# A nanobody against a *Sandaracinus* immunoglobulin-like domain

An isoleucine projects from a target loop, an oily side chain in a largely polar site. It belongs to the bacterial spore germination immunoglobulin-like domain-containing protein of *Sandaracinus amylolyticus*. Every structure and binding effect here is a model's prediction, presumably a reasonable guess, and none is measured.

Target sequence: MRGRTLLIAITCALTAAACGTTPTEMHAEGTQRVPAAKAEIDVEMEGTHRDVDVQVSDLPEPQSLGEDFSRYGVWMIPSGGAPQFVGFLRYQSDIEYGELETRAPLDPVEIVVTAERGEIGTEPSDVVVLRRRID

Starting nanobody: EVQLAESGGGLVEPGGSLRLSCAASGRTDRIVRMGWGRQAPGKQRELVATITRFGITNYVDSVKGRFTISRDNAKNTVYLQMNSLKPEDTAVYYCNANSFFGPSDTSYSWGQGTQVTVSS

This is the structural model for those sequences.
């Protein structure tokens, strides 16, 4: 029930495009810059896209990672492609938790979470919190 | 929205052990952290142990090595195993859950408490 599907008794596993799938739980660990961070990334196939829920715990305040960091950004990076900013974690510092629900293409991408300064540029910052490829 | 039911408190001799349980019910799908706080007579409530949905634990120094928090995610239940109990551990122990709906919409739930008394 804390799982992504109330019951994982549904046995529809032959092709994701043929029927709905149960969410896949993927995990990521924090980088050396943010070693305490832990993430669960839930991926659910939805026909022509994937629903992605990025959940991160044990996230310090962004300011602790450097001057002028204020938020955590989420990026998707296709293989051989440019980073695409998909949003900021909805972050609460007193429980050190943030999350973002978003959509991803069916093609493989890497999810990257970064600490970010004020305005978002075209590239993620050099302060990477975690990263995880979703295939 | 979240209801918390504690159990397992009681009277125990110094050096003894107790195991507290807390079952969460209601809107439990948004719980991202659970834990235990305690309030001794005449003192403010303090968090003593927490566990995140990913199993990361934290303890205050006074209980490290003696208390262990654990979680059964399938039952939305947390446990506090308290070993080597001391008279200074005497307090009402409260279960805590934090639910996240957004940065300005985080709920902080506390149970009714269970008394732990450590005396010779």
């Amino acid at each position: 029930m804390r799982g992504r599907t109330l019951l994982i008794a549904i046995t529809c596993a032959l092709t994701a495009a043929a029927c709905g799938t149960t969410p896949t739980e993927m995990h990521a660990e924090g980088t050396q810059r943010v070693p305490a961070a832990k993430a669960e990334i839930d991926v659910e196939m939805e026909g022509t896209h994937r629903d992605v829920d990025v959940q991160v715990s044990d996230l310090p305040e962004p300011q602790s990672l450097g001057e002028d960091f204020s938020r955590y950004g989420v990026w998707m990076i296709p293989s051989g492609g440019a980073p695409q900013f998909v949003g900021f974690l909805r972050y609460q510092s007193d429980i050190e938790y943030g999350e973002l629900e978003t959509r991803a293409p069916l093609d493989p991408v890497e999810i990257v979470v970064t600490a970010e300064r004020g305005e978002i540029g075209t590239e993620p910052s050099d302060v990477v919190v975690l990263r995880r490829r979703i295939d | 929205e979240v209801q918390l039911a504690e159990s397992g408190g009681g009277l125990v001799e110094p050096g003894g052990s107790l195991r507290l349980s807390c079952a969460a019910s209601g809107r439990t799908d948004r719980i991202v952290r659970m834990g235990w706080g305690r309030q001794a007579p005449g003192k403010q409530r303090e968090l003593v142990a927490t566990i995140t949905r990913f199993g990361i634990t934290n303890y205050v120094d006074s209980v490290k090595g003696r208390f262990t928090i654990s979680r059964d995610n399938a039952k939305n239940t947390v446990y506090l195993q308290m070993n080597s109990l001391k008279p200074e551990d005497t307090a009402v122990y409260y279960c805590n859950a934090n639910s996240f709906f957004g940065p300005s919409d985080t709920s902080y739930s506390w149970g009714q408490g269970t008394q732990v008394t450590v005396s010779s």

Numbering is sequential along each chain, rather than by an antibody scheme. The nanobody's CDR1 and CDR3 cover the target's stretch from R90 to E99, including that isoleucine, I95, while CDR2 meets the strands carrying K38 and Q55. Mutations are in the nanobody, and each variant is built on and compared with the baseline, the best design so far.

## The CDR2 edge and its neighbours

N58R is predicted to weaken binding. The original asparagine only grazes target D58. Arginine might seem a natural partner for that acid, but the model cannot place the variant confidently, so there is no evidence of a salt bridge.

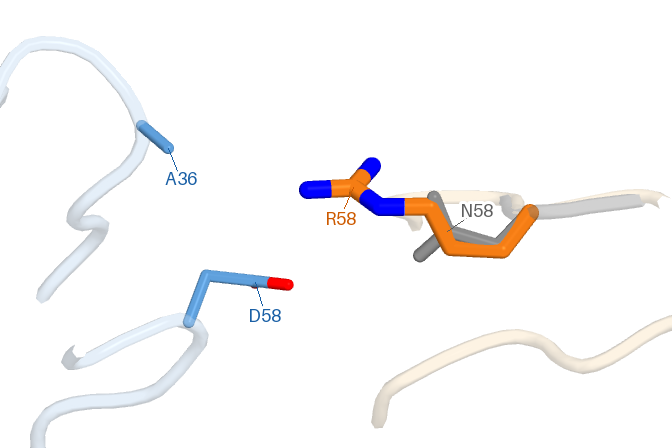
N58R laid onto the baseline pose near target A36 and D58, with the old side chain gray, the new one orange and target residues blue. These views use one predicted model apiece and draw its polar contacts as dashes; the text follows the consensus of the predictions, so the two can differ.

With R53P, F100M and G102L together, predicted affinity is lower. Proline cannot reproduce R53's salt bridge to target E40 or its hydrogen bond to Q55. Methionine replaces a ring lying against target R90, Q92, Y97 and E99, and leucine adds bulk beside R90. No reliable pose emerges to separate these effects.

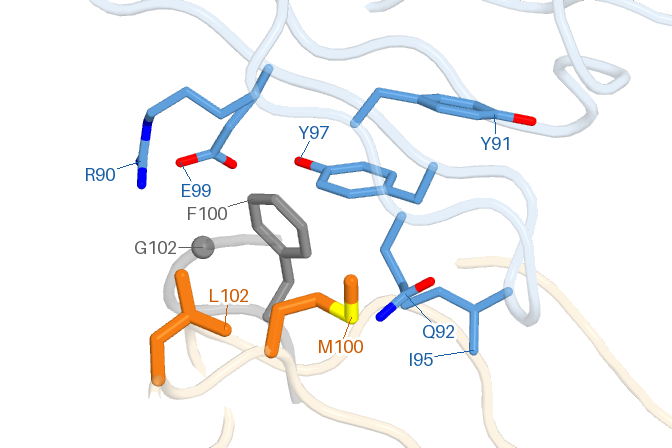
F100M and G102L on the baseline pose, with target R90, Q92, I95, Y97 and E99.

R33K alone reduces predicted binding. The arginine rests against target I95, and although lysine keeps the charge, the docking becomes uncertain. Side-chain shape may matter in this setting.

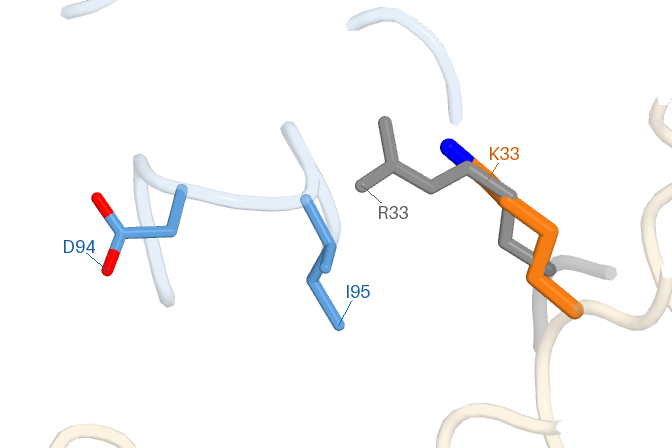
R33K beside target D94 and I95.

The combination V32D, R53H and Y108R is predicted to be severely damaging, and gives no dependable complex. It puts a charge where valine packs against target Y97, shortens the side chain reaching E40 and Q55, and removes the tyrosine hydrogen-bonded to D94. Any of these could contribute.

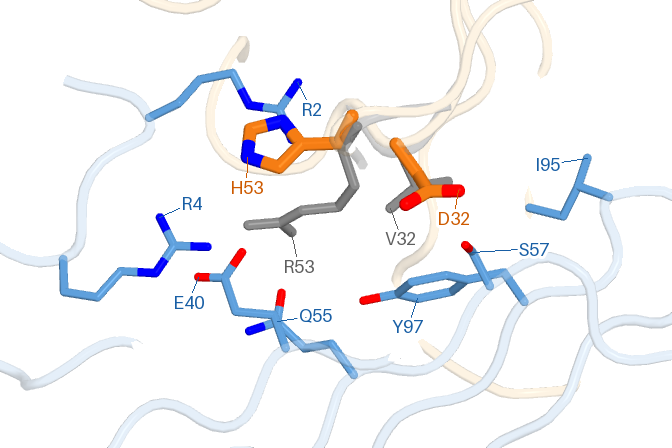
R53H and V32D on the baseline pose, with target E40, Q55, I95 and Y97.

A variant carrying F54L, N98S and F100I is much less likely to bind, by the model. F54 spreads over target K38, E40, Q55 and S57, and N98 touches I95. Its pose is unresolved, plausibly because two broad rings give way to smaller, branched side chains at once.

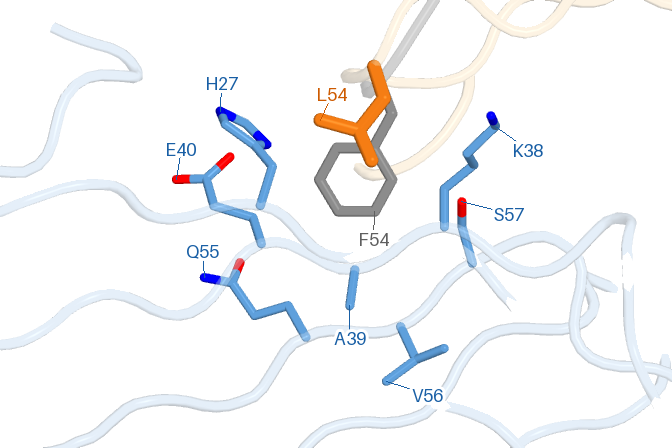
F54L on the baseline pose, over target K38, A39, E40, Q55, V56 and S57.

R53K is predicted to be advantageous and becomes the baseline. Lysine keeps the hydrogen bond to target Q55 but gives up the salt bridge to E40, while nanobody F100 gains contact with target I95. That salt bridge is evidently dispensable, and the slimmer side chain may let the loops settle better.

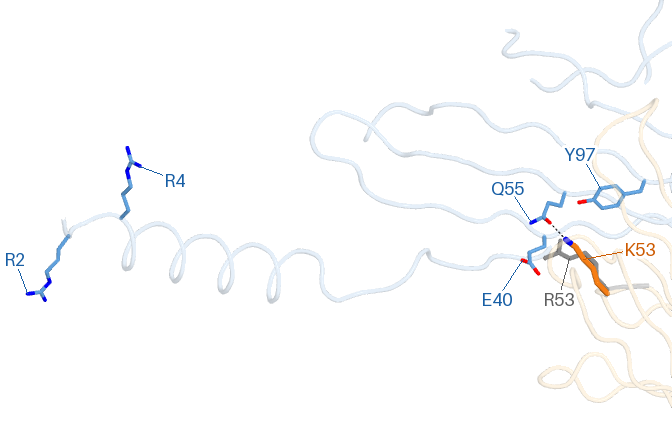
R53K near target E40, Q55 and Y97.

## CDR3 along the strand from R90

Predicted binding is reduced by F101M. In this baseline the phenylalanine hardly reaches target R90, so direct contacts do not explain why the model loses confidence in the pose. The ring might support the shape of CDR3.

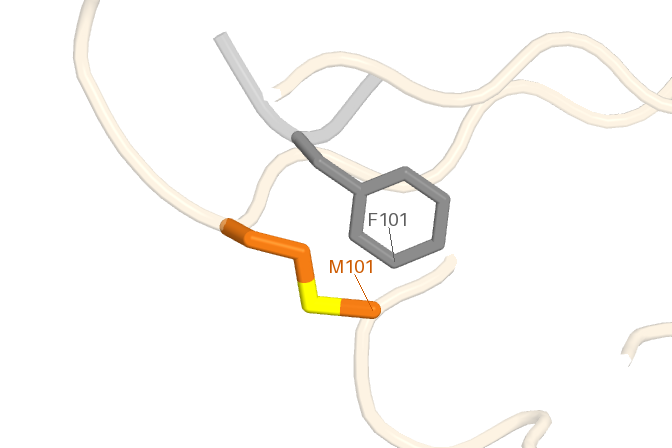
F101M, with no target residue close enough to be drawn.

T106S is predicted to weaken binding sharply. Threonine only brushes target Q92 and I95, yet removing its methyl group leaves no trustworthy pose. Such light contacts cannot account for so large an effect.

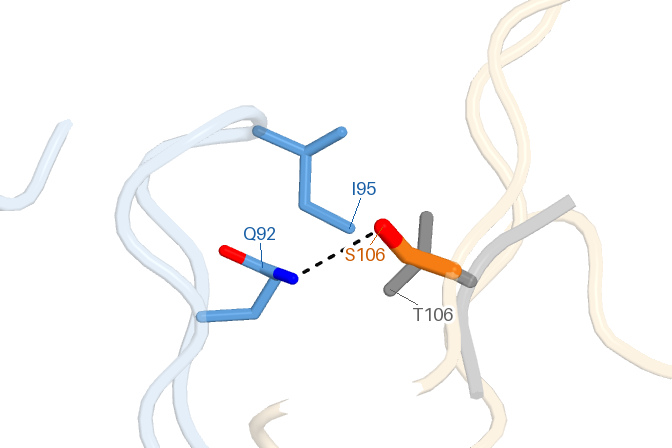
T106S beside target Q92 and I95.

Predicted affinity is far lower with R30K, F100E and F101S. R30 forms a salt bridge with target E99, though it also lies near the positive R90. The variant, which cannot be placed with confidence, strips two rings from CDR3 and puts an acid where F100 meets target E99, probably an unfavorable pairing.

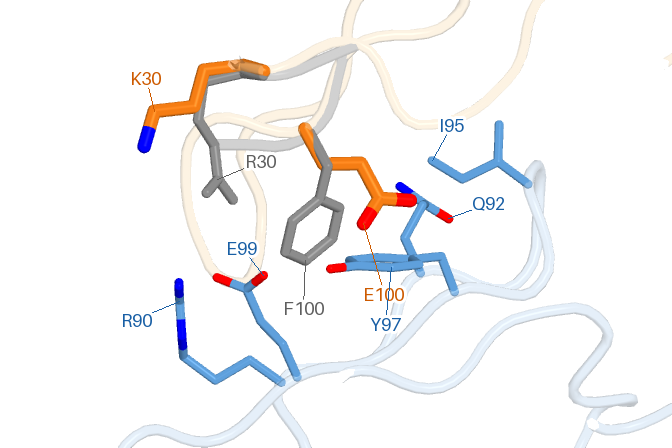
F100E and R30K on the baseline pose, with target R90, Q92, I95, Y97 and E99.

T52K, F100Y and F101W together are predicted to be highly damaging. T52 sits lightly against target S57 and D58, F100 is closely packed, and F101 skims R90. All three side chains grow, so crowding is possible, but with no settled pose the cause stays open.

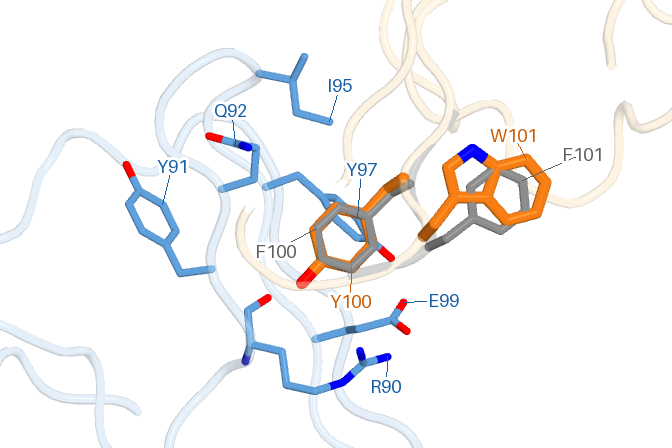
F100Y and F101W on the baseline pose, with target R90, Y91, Q92, I95, Y97 and E99.

F100V by itself greatly reduces predicted binding and leaves the docking unresolved. The phenylalanine spans target R90, Q92, I95, Y97 and E99. Valine is hydrophobic too, but presumably too short to cover that surface. This isolates a cost at position 100 that the earlier combinations could only suggest.

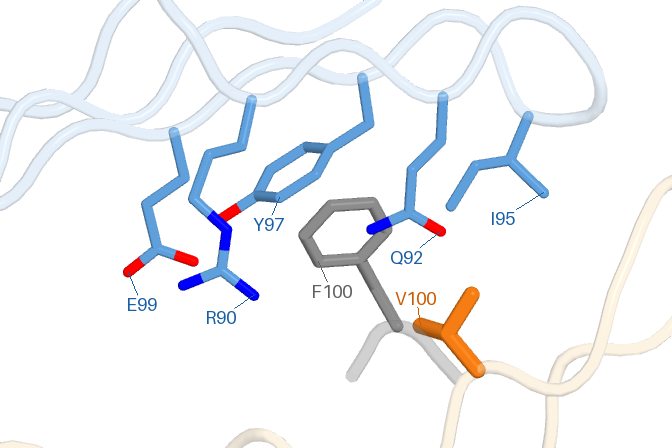
F100V facing target R90, Q92, I95, Y97 and E99.

## Around the I95 loop and D58

With R33S, P103G and Y108F, the nanobody is far less likely to bind, by the model, and has no convincing pose. Serine shortens the side chain lying on target I95, and phenylalanine lacks the hydroxyl that bonds to D94. P103 packs against target R90 and Y91 and makes a backbone hydrogen bond to Q92, an arrangement glycine may loosen.

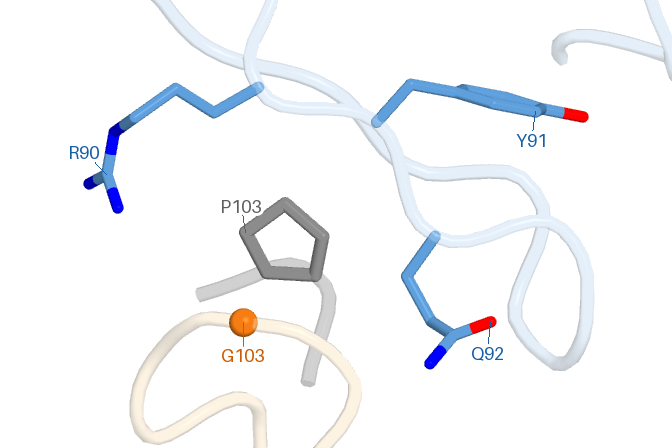
P103G on the baseline pose, beside target R90, Y91 and Q92.

I56G, S104Y and T106S together improve predicted binding, and all three enter the baseline. Glycine gives up most of the isoleucine's packing on target K38 and D58, position 104 makes no steady contact before or after, and S106 hydrogen-bonds to target Q92.

The surrounding interface shifts as well. Nanobody V32 reaches target I95, R33 bonds to the backbone of D94, and T52 bonds to D58, while the hydrogen bonds from P103 to target Q92 and from Y108 to D94 disappear. Since T106S alone is predicted to be very damaging, its effect apparently depends on its companions.

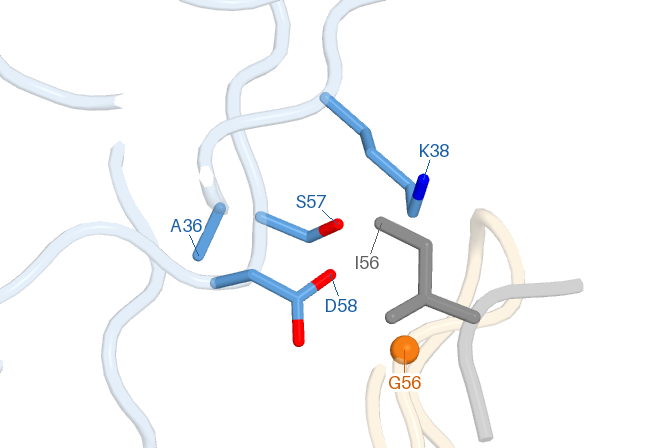
I56G near target A36, K38, S57 and D58.

Y108E is predicted to strengthen binding and is carried forward. By now the tyrosine hydrogen-bonds to target Q92 and leans on I95, whereas glutamate holds no steady contact. The contacts do not explain the gain, but the tyrosine appears unnecessary here.

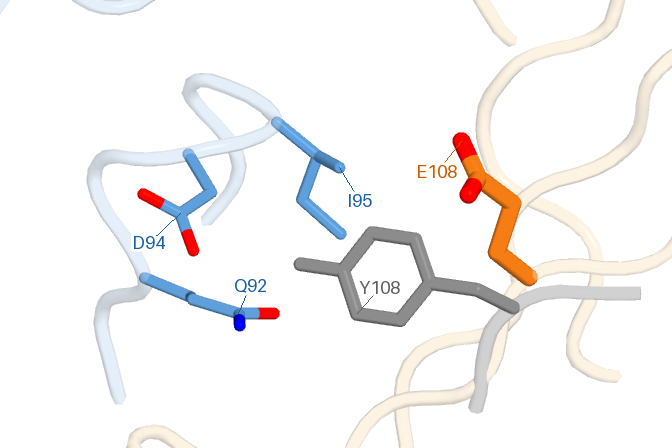
Y108E near target Q92, D94 and I95.

Predicted affinity is higher with R33K, T52S and N98V, which form the next baseline. K33 hydrogen-bonds to the backbone of target I95, where arginine packed against the residue. S52 keeps threonine's bond to target D58 and adds one to S57. V98 packs on I95 as asparagine did, perhaps a better match for a hydrocarbon side chain.

Meanwhile nanobody V32 loses touch with target I95, and F100 with R90. No single mutation can take the credit, and R33K's earlier result again points to context.

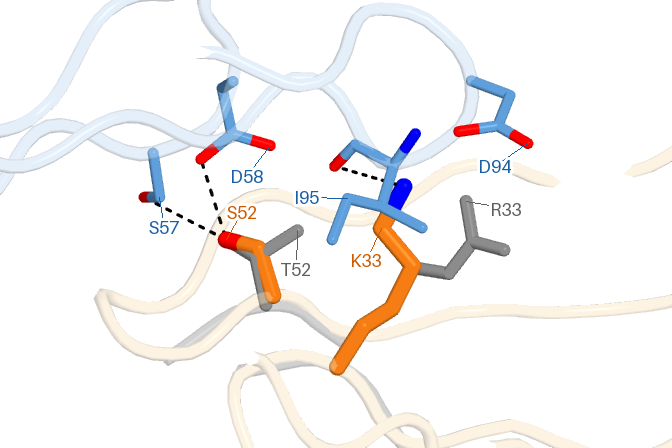
T52S and R33K with target S57, D58, D94 and I95.

S52Y, G56M and F100G are predicted to weaken binding drastically, and the model finds no reliable pose. Bulky side chains replace the serine bonded to target S57 and D58 and the glycine whose backbone now bonds to D58. Losing the ring that covers target I95, Y97 and E99 could well be enough, given F100V.

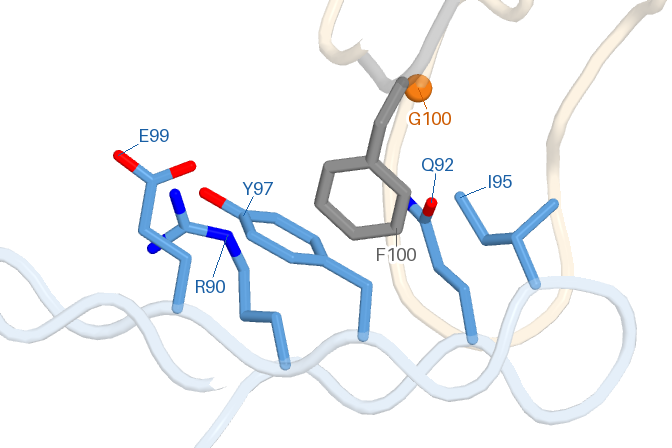
F100G on the baseline pose, with target R90, Q92, I95, Y97 and E99.

## The assembled interface

The best design carries R33K, T52S, R53K, I56G, N98V, S104Y, T106S and Y108E. Its predicted binding is greatly improved over the start, and its modelled interface is confident.

Final nanobody: EVQLAESGGGLVEPGGSLRLSCAASGRTDRIVKMGWGRQAPGKQRELVATISKFGGTNYVDSVKGRFTISRDNAKNTVYLQMNSLKPEDTAVYYCNAVSFFGPYDSSESWGQGTQVTVSS

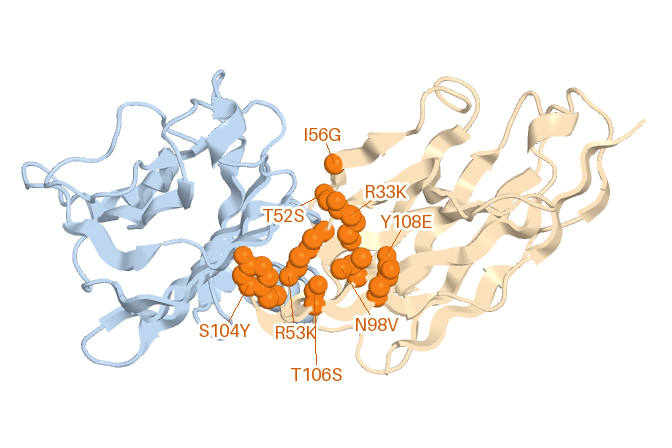
The final complex, target pale blue and nanobody pale orange, with side chains that differ from the start as orange spheres.

The predictions favor hydrophobic cover for target I95 and Y97, supplied by the nanobody's F100, V98 and V32. Phenylalanine at 100 has the clearest support, as every variant replacing it fares worse. F54 covers the neighbouring strands from target K38 to S57, though it is never mutated alone. F101 bonds through its backbone to target R90, and P103 packs against R90 and Y91.

Around this packing, the model favors small residues near target S57, D58 and Q92, namely the nanobody's S52, G56 and S106. Longer basic side chains reach the remaining partners: K53 to target Q55, K33 to the I95 backbone, and R30 to E99.

The predictions argue against shrinking F100, swapping F101 for methionine, or adding arginine at 58 simply because an acid lies nearby. They also caution against transplanting S106 or K33 alone, since each is favored only alongside other mutations.